The target was a 2Fe-2S iron-sulfur cluster-binding protein from Effusibacillus.

Target sequence: MKKSKVRIMPHNKSVEVRTGTMFLTAAILARVPLQHRCGGKGSCGTCKARIDSQFPLSSLTRWEERLLSQEEIGDGFRLSCQCRVTGESTLTVPESPLQRIVKQHLKPQ

Starting antibody Fv, with heavy (HC) and light (LC) chains each numbered sequentially: VH: QVQLKESGPGLVAPSQSLSITCTVSGFSLTSYGVHWVRQPPGKGLEWLGVIYRGGNLTYNSALMSRLSINRDNSKSQVFLKLNSLQTDDTAIYYCARGIIRGSAIIAYWGQGTLVTVSA VL: DIQMTQSPASLSASVGETVTITCRASENIDNELAWYQHKQGKSPQLLVYNADELWEGVPSRFSGSGSGTQFSLKINSLQPEDFGSYYCQHSWPRRVTFGGGTKLEIK

Modelled complex:
């Protein structure tokens, strides 16, 4: 089985995984926190992340069609537990609520 | 300046496969999606599918069993493949880009390439 | 999938006349509707997006209106270059559908 490099941002960590590995699994293997409240079943939407792949990604699942907005689909978001690695790619995980609050207080007015 | 150009086979026999290449310039495939649209002679526009910046694909549901879209970001190329051709797949095929990232509001069109499916 | 019903299918008019083409969506699409002009031998051209916003370079005699399920394209004071086909399109990124088209011919 071919392995592919997945770069995980903003943490700037990388992991090599077999092609077909879920992006959620890649994040776990890289020790990058990514919510998956339903345990990777796709029903909760908490594993949402932006994915940028060199190759076409796997088809959207029914869960993704229900849980991702039209804008999110066009802008590259997937449920990381529903999307498989197809080649060299970057997974951008959402910033935590605390990180967002800190950034807001540090921005110039 | 944004440009897209289709290159296709012209004439293809029924039951064979169609392959068209869209070469883009003036923008990066890592930033914008590329749509495919066709028009059969004397008929309306038919959207075929799109590949968005991150690799997300959606297809026209009526054709999805026969369609595939691939790309090579380093060559600025997007590829359309349509299998099991019939004569009613004869059409002008266009590749096109939206006005902004992730958009299906299509403003930048290639010239189109005629593909004729005939024995 | 959302179906887009466009009417009329064909329309004859004289230079200088004002025409209106309509498009109905099978469900609420808010303002996610675009209009295109397509002349034979040329690529389609965007006219209007978000139901009522004119694309760059499009003459002001074109205007769009509507929201929800009912939409119109109006062409005031027709010019010879306006004859051709017109298509509405709902523009949701996941699913894109064109209407059946309206052929506008010189009377």
């Amino acid at each position: 089985m071919k392995k592919s490099k997945v770069r995980i941002m903003p943490h700037n960590k990388s992991v090599e995984v077999r092609t077909g590995t879920m992006f959620l699994t890649a994040a776990i293997l890289a020790r990058v926190p990514l919510q998956h409240r339903c345990g990777g079943k796709g029903s909760c939407g908490t594993c949402k992340a932006r994915i940028d792949s060199q190759f076409p990604l796997s088809s959207l699942t029914r869960w993704e069609e229900r849980l991702l907005s039209q804008e999110e689909i066009g802008d590259g978001f997937r449920l990381s537990c529903q999307c498989r690695v197809t080649g060299e790619s970057t997974l951008t995980v959402p910033e935590s609520p605390l990180q967002r609050i800190v950034k807001q207080h540090l921005k110039p007015q | 300046q944004v440009q897209l150009k289709e290159s296709g086979p012209g004439l293809v026999a029924p039951s064979q496969s169609l392959s068209i290449t869209c070469t883009v310039s003036g923008f990066s495939l890592t930033s914008y999606g590329v749509h495919w649209v066709r028009q059969p002679p004397g008929k309306g526009l038919e959207w075929l599918g799109v590949i968005y910046r991150g690799g997300n694909l959606t297809y026209n549901s009526a054709l999805m069993s026969r369609l595939s879209i691939n790309r090579d970001n380093s060559k600025s190329q997007v590829f359309l493949k349509l299998n099991s051709l019939q004569t009613d797949d004869t059409a002008i095929y266009y590749c096109a880009r939206g006005i902004i990232r992730g958009s299906a509001i299509i403003a930048y069109w290639g010239q189109g390439t005629l593909v004729t499916v005939s024995a | 999938d959302i179906q887009m019903t466009q009417s009329p299918a064909s329309l004859s008019a004289s230079v200088g006349e004002t025409v209106t083409i309509t498009c109905r969506a099978s469900e609420n699409i808010d303002n996610e509707l675009a209009w295109y002009q397509h002349k034979q031998g040329k690529s389609p051209q965007l006219l209007v997006y978000n139901a009522d916003e004119l694309w760059e370079g499009v003459p002001s005699r074109f205007s769009g209106s509507g929201s929800g399920t009912q939409f119109s394209l109006k062409i005031n004071s027709l010019q010879p270059e306006d004859f051709g086909s017109y298509y509405c399109q709902h523009s949701w990124p996941r699913r894109v559908t064109f209407g059946g088209g309206t052929k506008l011919e010189i009377k």

Every structure and every effect on binding described here came from computational prediction, not measurement.

The first trial was HC Y52D, and the predicted complex seemed far more loosely bound than the starting template. HC Y52, in CDR-H2, had packed against target G74, whereas the aspartate variant could not be placed reliably. A helical glycine leaves backbone exposed for a ring to cover, a job that a short, charged side chain probably does poorly.

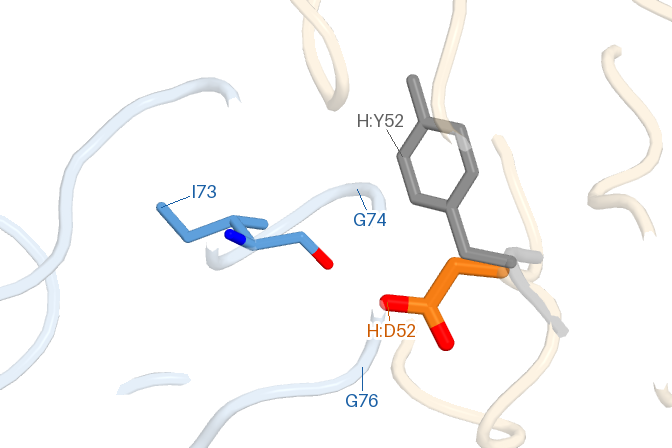
HC Y52D laid onto the earlier pose near target I73, G74 and G76, with the old side chain gray, the new one orange and target residues blue. Dashes in these pictures mark polar contacts in a single prediction; the discussion ignores those that don't recur across predictions.

The HC T58Y variant was predicted to associate less readily than the template. The CDR-H2 threonine had only grazed target L60, while tyrosine packed against L60 and I73. However, HC R53 and HC N56 lost hydrogen bonds to the backbone of target D75 and F77, respectively, and HC I51 left target P56. Accommodating the ring may have cost more than the added packing repaid.

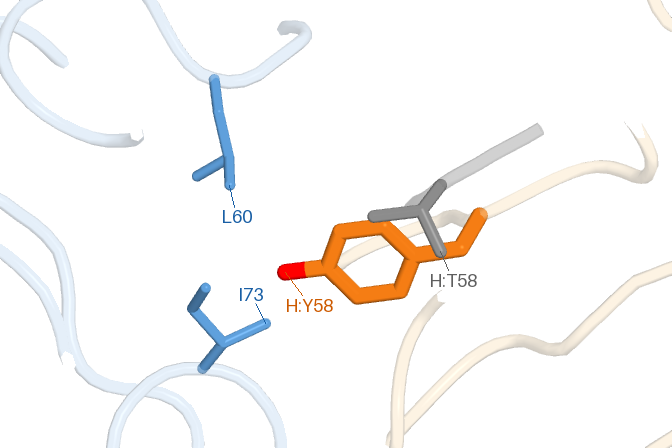
HC T58Y with target L60 and I73.

According to the model, HC G55F/L57H likely diminished binding. In CDR-H2, HC G55 had made a backbone-to-backbone hydrogen bond with target L57, and HC L57 had rested on target P56. The variant had no dependable pose. Either added bulk or the more polar histidine could have been responsible.

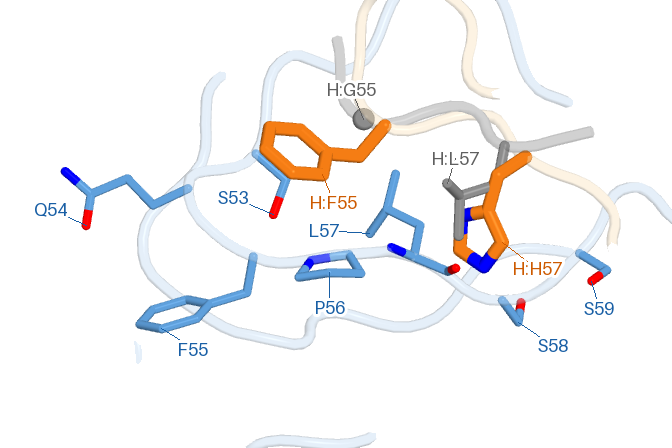
HC G55F/L57H beside target residues S53 through S59.

With HC Y52S, the modelled complex seemed much more loosely bound. Tyrosine's packing on target G74 gave way to an uncertain binding mode. Serine is neutral, so this result suggested that losing the large side chain was harmful even without aspartate's charge.

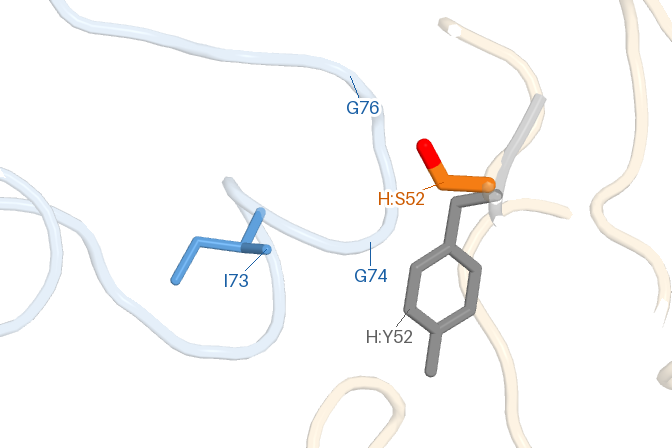
HC Y52S with target I73, G74 and G76.

The HC G55I variant was expected to associate far less readily than the template. No credible pose emerged to preserve the glycine's backbone bond with target L57. Such a bond needs close approach, which a branched side chain probably obstructed.

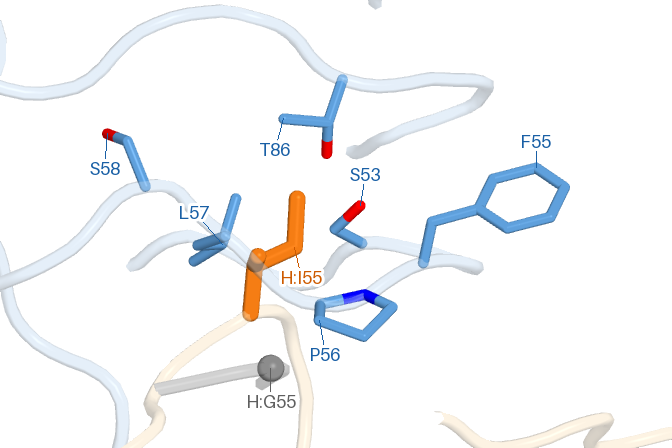
HC G55I laid onto the earlier pose near target S53, P56 and L57.

In the model, HC G54Y likely weakened binding severely. This neighboring CDR-H2 glycine had bonded backbone to backbone with target S53, and the tyrosine variant found no settled orientation. Glycine permits turns that other residues disfavor, so both loop shape and crowding were plausible causes.

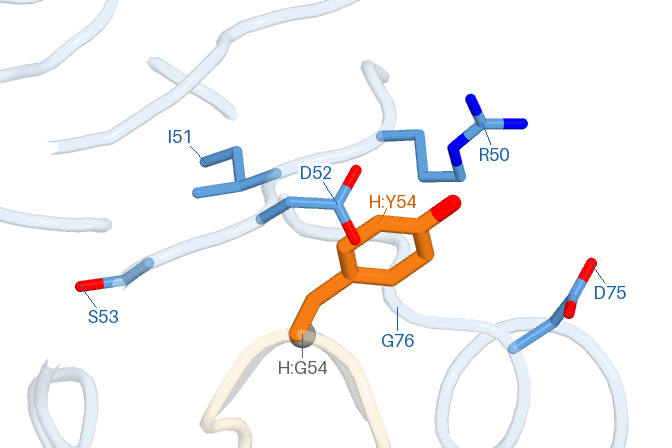
HC G54Y laid onto the earlier pose near target R50, D52, S53 and D75.

With HC Y52Q, the computed complex seemed more loosely bound. Glutamine still packed on target G74, and the penalty was smaller than for aspartate or serine. Its length apparently recovered part of the contribution of tyrosine's broad, flat ring.

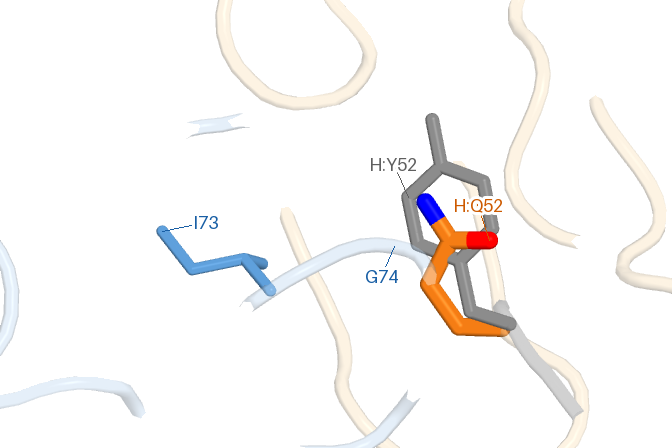
HC Y52Q with target I73 and G74.

The HC L57F variant was predicted to associate more readily, and it became the template. Leucine had packed on target P56, and phenylalanine kept that contact while also reaching S59. Aromatic rings stack well against proline, and the wider side chain probably covered this target loop more fully.

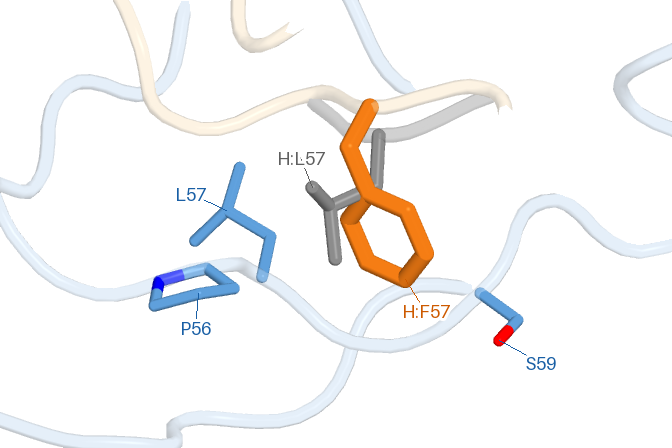
HC L57F with target P56, L57 and S59.

The model indicated that HC G54P/R101H likely reduced binding sharply. HC G54 had bonded to the backbone of target S53, and HC R101, in CDR-H3, had formed a salt bridge with target D75. The variant's position was unresolved. Proline restricts the backbone and lacks an amide hydrogen, while histidine is mostly uncharged, so either mutation could have hurt.

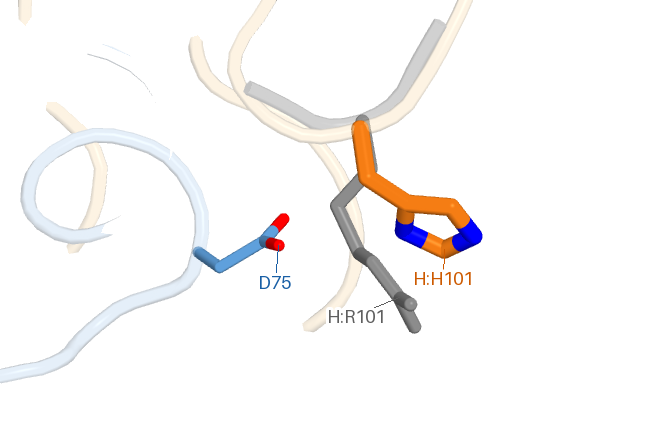
HC R101H laid onto the earlier pose near target D75.

With HC G54S, the predicted complex seemed far looser. The template's backbone bond to target S53 was replaced by no trustworthy arrangement. That even serine was so costly suggested a need for glycine itself.

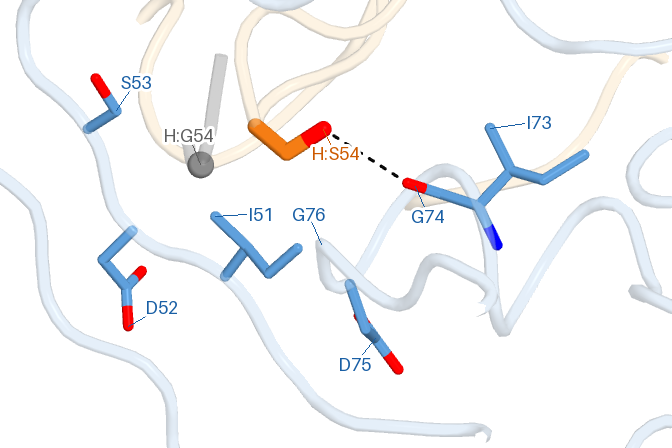
HC G54S with target I51 through S53 and I73 through G76.

The HC N56W variant was computed to associate much less readily than the template. This CDR-H2 asparagine had hydrogen-bonded to the backbone of target I73 and F77 and to R78, while packing on I73 and R78. With tryptophan, the model could not dock the antibody convincingly. A compact amide both donates and accepts hydrogen bonds, and a bulky indole probably could not serve the same partners.

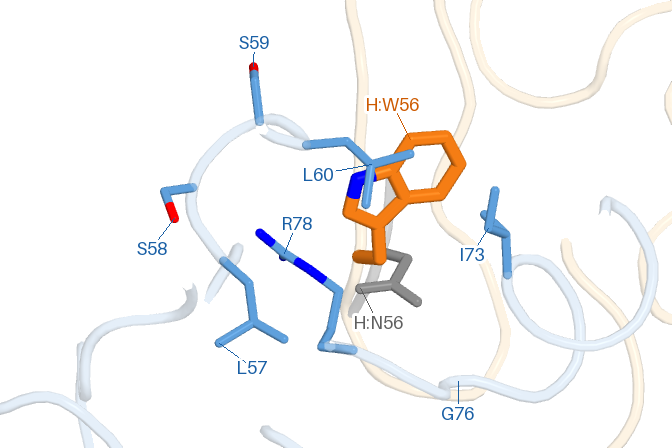
HC N56W with nearby target residues including L60, I73 and R78.

From what the model said, HC T58I/G102R likely enhanced binding, and both mutations joined HC L57F in the template. HC T58 had lacked a stable contact, whereas isoleucine packed on target L60. In CDR-H3, HC G102 had only brushed target G74 and D75, whereas arginine formed a salt bridge with E71. A hydrophobic pairing and a charge pairing were both sensible matches, but their contributions were not tested separately.

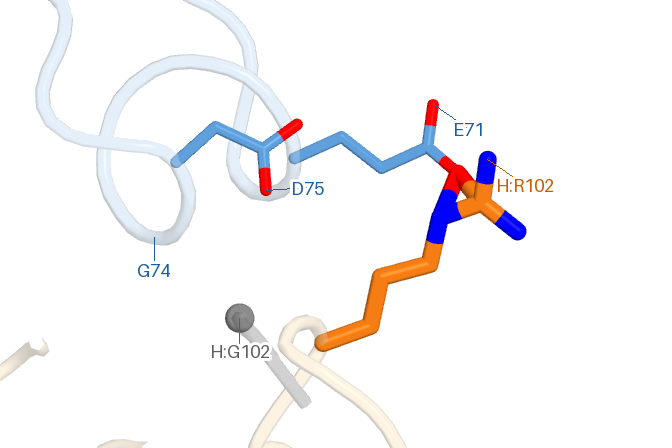
HC G102R with target E71, G74 and D75.

With HC R101M, the modelled complex seemed far more loosely bound. In this template, neither arginine nor methionine touched the target consistently, although HC R53 lost its bond to the backbone of target D75 in the variant. The contacts did not explain so large a drop. Positive charge near target E71 and D75 may have mattered even without a persistent salt bridge.

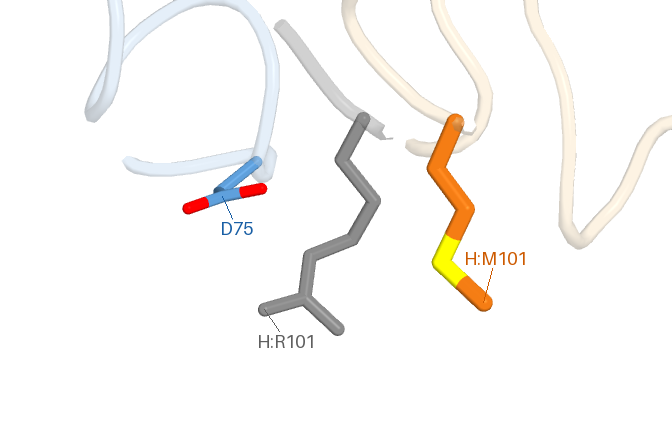
HC R101M with target D75.

The variant combining HC F57M with LC V96W was predicted to associate far less readily than the template. Methionine kept phenylalanine's contact with target P56 but lost S59. In CDR-L3, tryptophan packed on target Q70, where valine had made no lasting contact, and LC R95 gained a salt bridge with target E65. These additions did not offset the cost, which could not be assigned to either mutation alone.

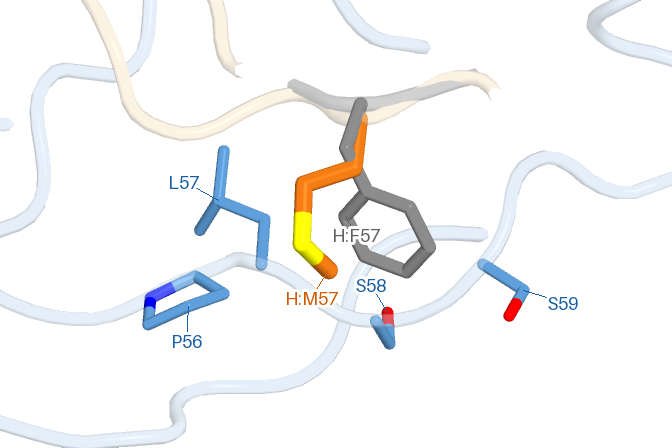
HC F57M with target P56 through S59.

According to the model, the reversion HC F57L likely diminished binding. Leucine retained target P56 but gave up S59, and HC I58 lost its packing on target L60, although HC R102 gained packing on target D75. The comparison again favored phenylalanine, perhaps partly because it helped seat its neighbor.

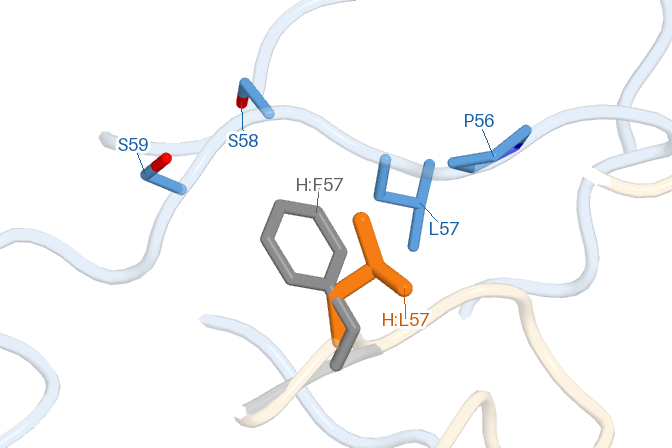
HC F57L with target P56 through S59.

With LC R94V, the computed complex seemed much more loosely bound. This CDR-L3 arginine had hydrogen-bonded to the backbone of target E65 and L68 and packed on E65, S69 and I73. Valine kept only the packing on E65 and I73. The long reach and hydrogen-bond donors of arginine therefore appeared to matter more than nonpolar contact alone.

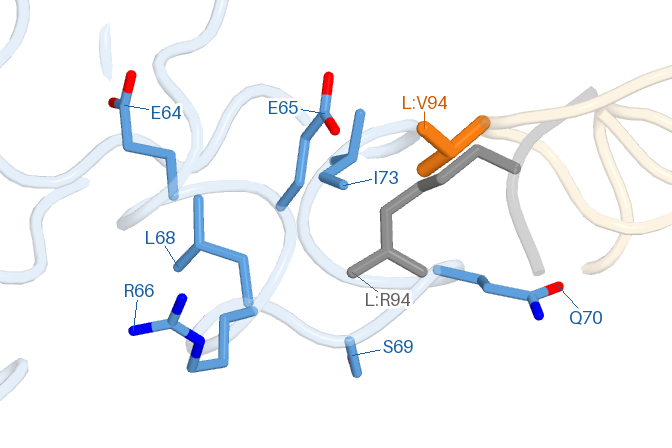
LC R94V with target residues including E65, L68, S69 and I73.

HC G54S, tried again on the updated template, gave a variant predicted to associate far less readily. This time the antibody shifted, and serine bonded to the backbone of target I73 and G74 instead of S53. HC G55 lost its backbone bond with target L57, and HC R53 lost its bond with target D75. New packing elsewhere apparently could not replace the original fit of CDR-H2.

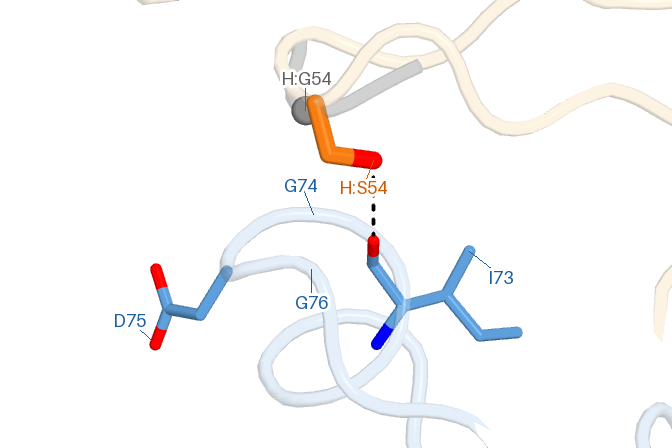
HC G54S near target I73 through G76, with the old binder laid onto the new pose.

In the model, HC R53K/G54Y likely weakened binding. HC R53 had packed on target D75 and bonded to its backbone, while lying near the like charge of target R50. Lysine formed salt bridges with target E71 and D75, and tyrosine traded glycine's bond with target S53 for packing on R50, D75 and F77. These contacts belonged to a different pose, so they did not show that either residue suited the original one.

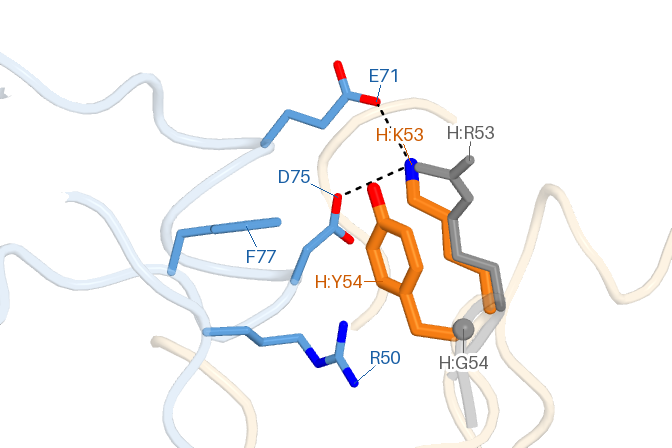
HC R53K/G54Y near target R50, E71, D75 and F77, with the old binder laid onto the new pose.

The best design overall carried HC L57F/T58I/G102R. It was predicted to bind far better than the starting antibody, with moderate confidence in the modelled interface.

Final sequence: VH: QVQLKESGPGLVAPSQSLSITCTVSGFSLTSYGVHWVRQPPGKGLEWLGVIYRGGNFIYNSALMSRLSINRDNSKSQVFLKLNSLQTDDTAIYYCARGIIRRSAIIAYWGQGTLVTVSA VL: DIQMTQSPASLSASVGETVTITCRASENIDNELAWYQHKQGKSPQLLVYNADELWEGVPSRFSGSGSGTQFSLKINSLQPEDFGSYYCQHSWPRRVTFGGGTKLEIK

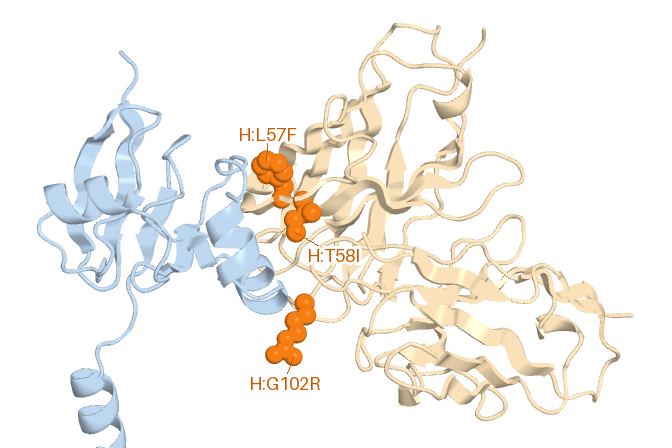
The final complex, with the target pale blue, the binder pale orange and side chains that differ from the start as orange spheres.

The predictions favored a binder built around a closely fitting CDR-H2. Glycines at HC 54 and 55 bonded to the backbone of target S53 and L57, and a compact amide at HC 56 engaged target I73, F77 and R78. Around them, the model preferred tyrosine at HC 52 over target I73 and G74, and phenylalanine at HC 57 over target P56 and S59. HC R53 and framework HC R71 added bonds to the target backbone, though neither was tested alone.

Beyond that core, the predictions favored arginine at HC 101 and at LC 94, the latter bonding to target E65 and L68. They also favored the combination of isoleucine at HC 58, against target L60, and arginine at HC 102, opposite target E71. The changes to avoid were replacing either CDR-H2 glycine, shrinking the aromatics at HC 52 or 57, putting large rings at HC 56 or 58, and neutralizing HC R101 or LC R94. Added contacts were predicted to help only when the existing hydrogen bonds to the target backbone survived.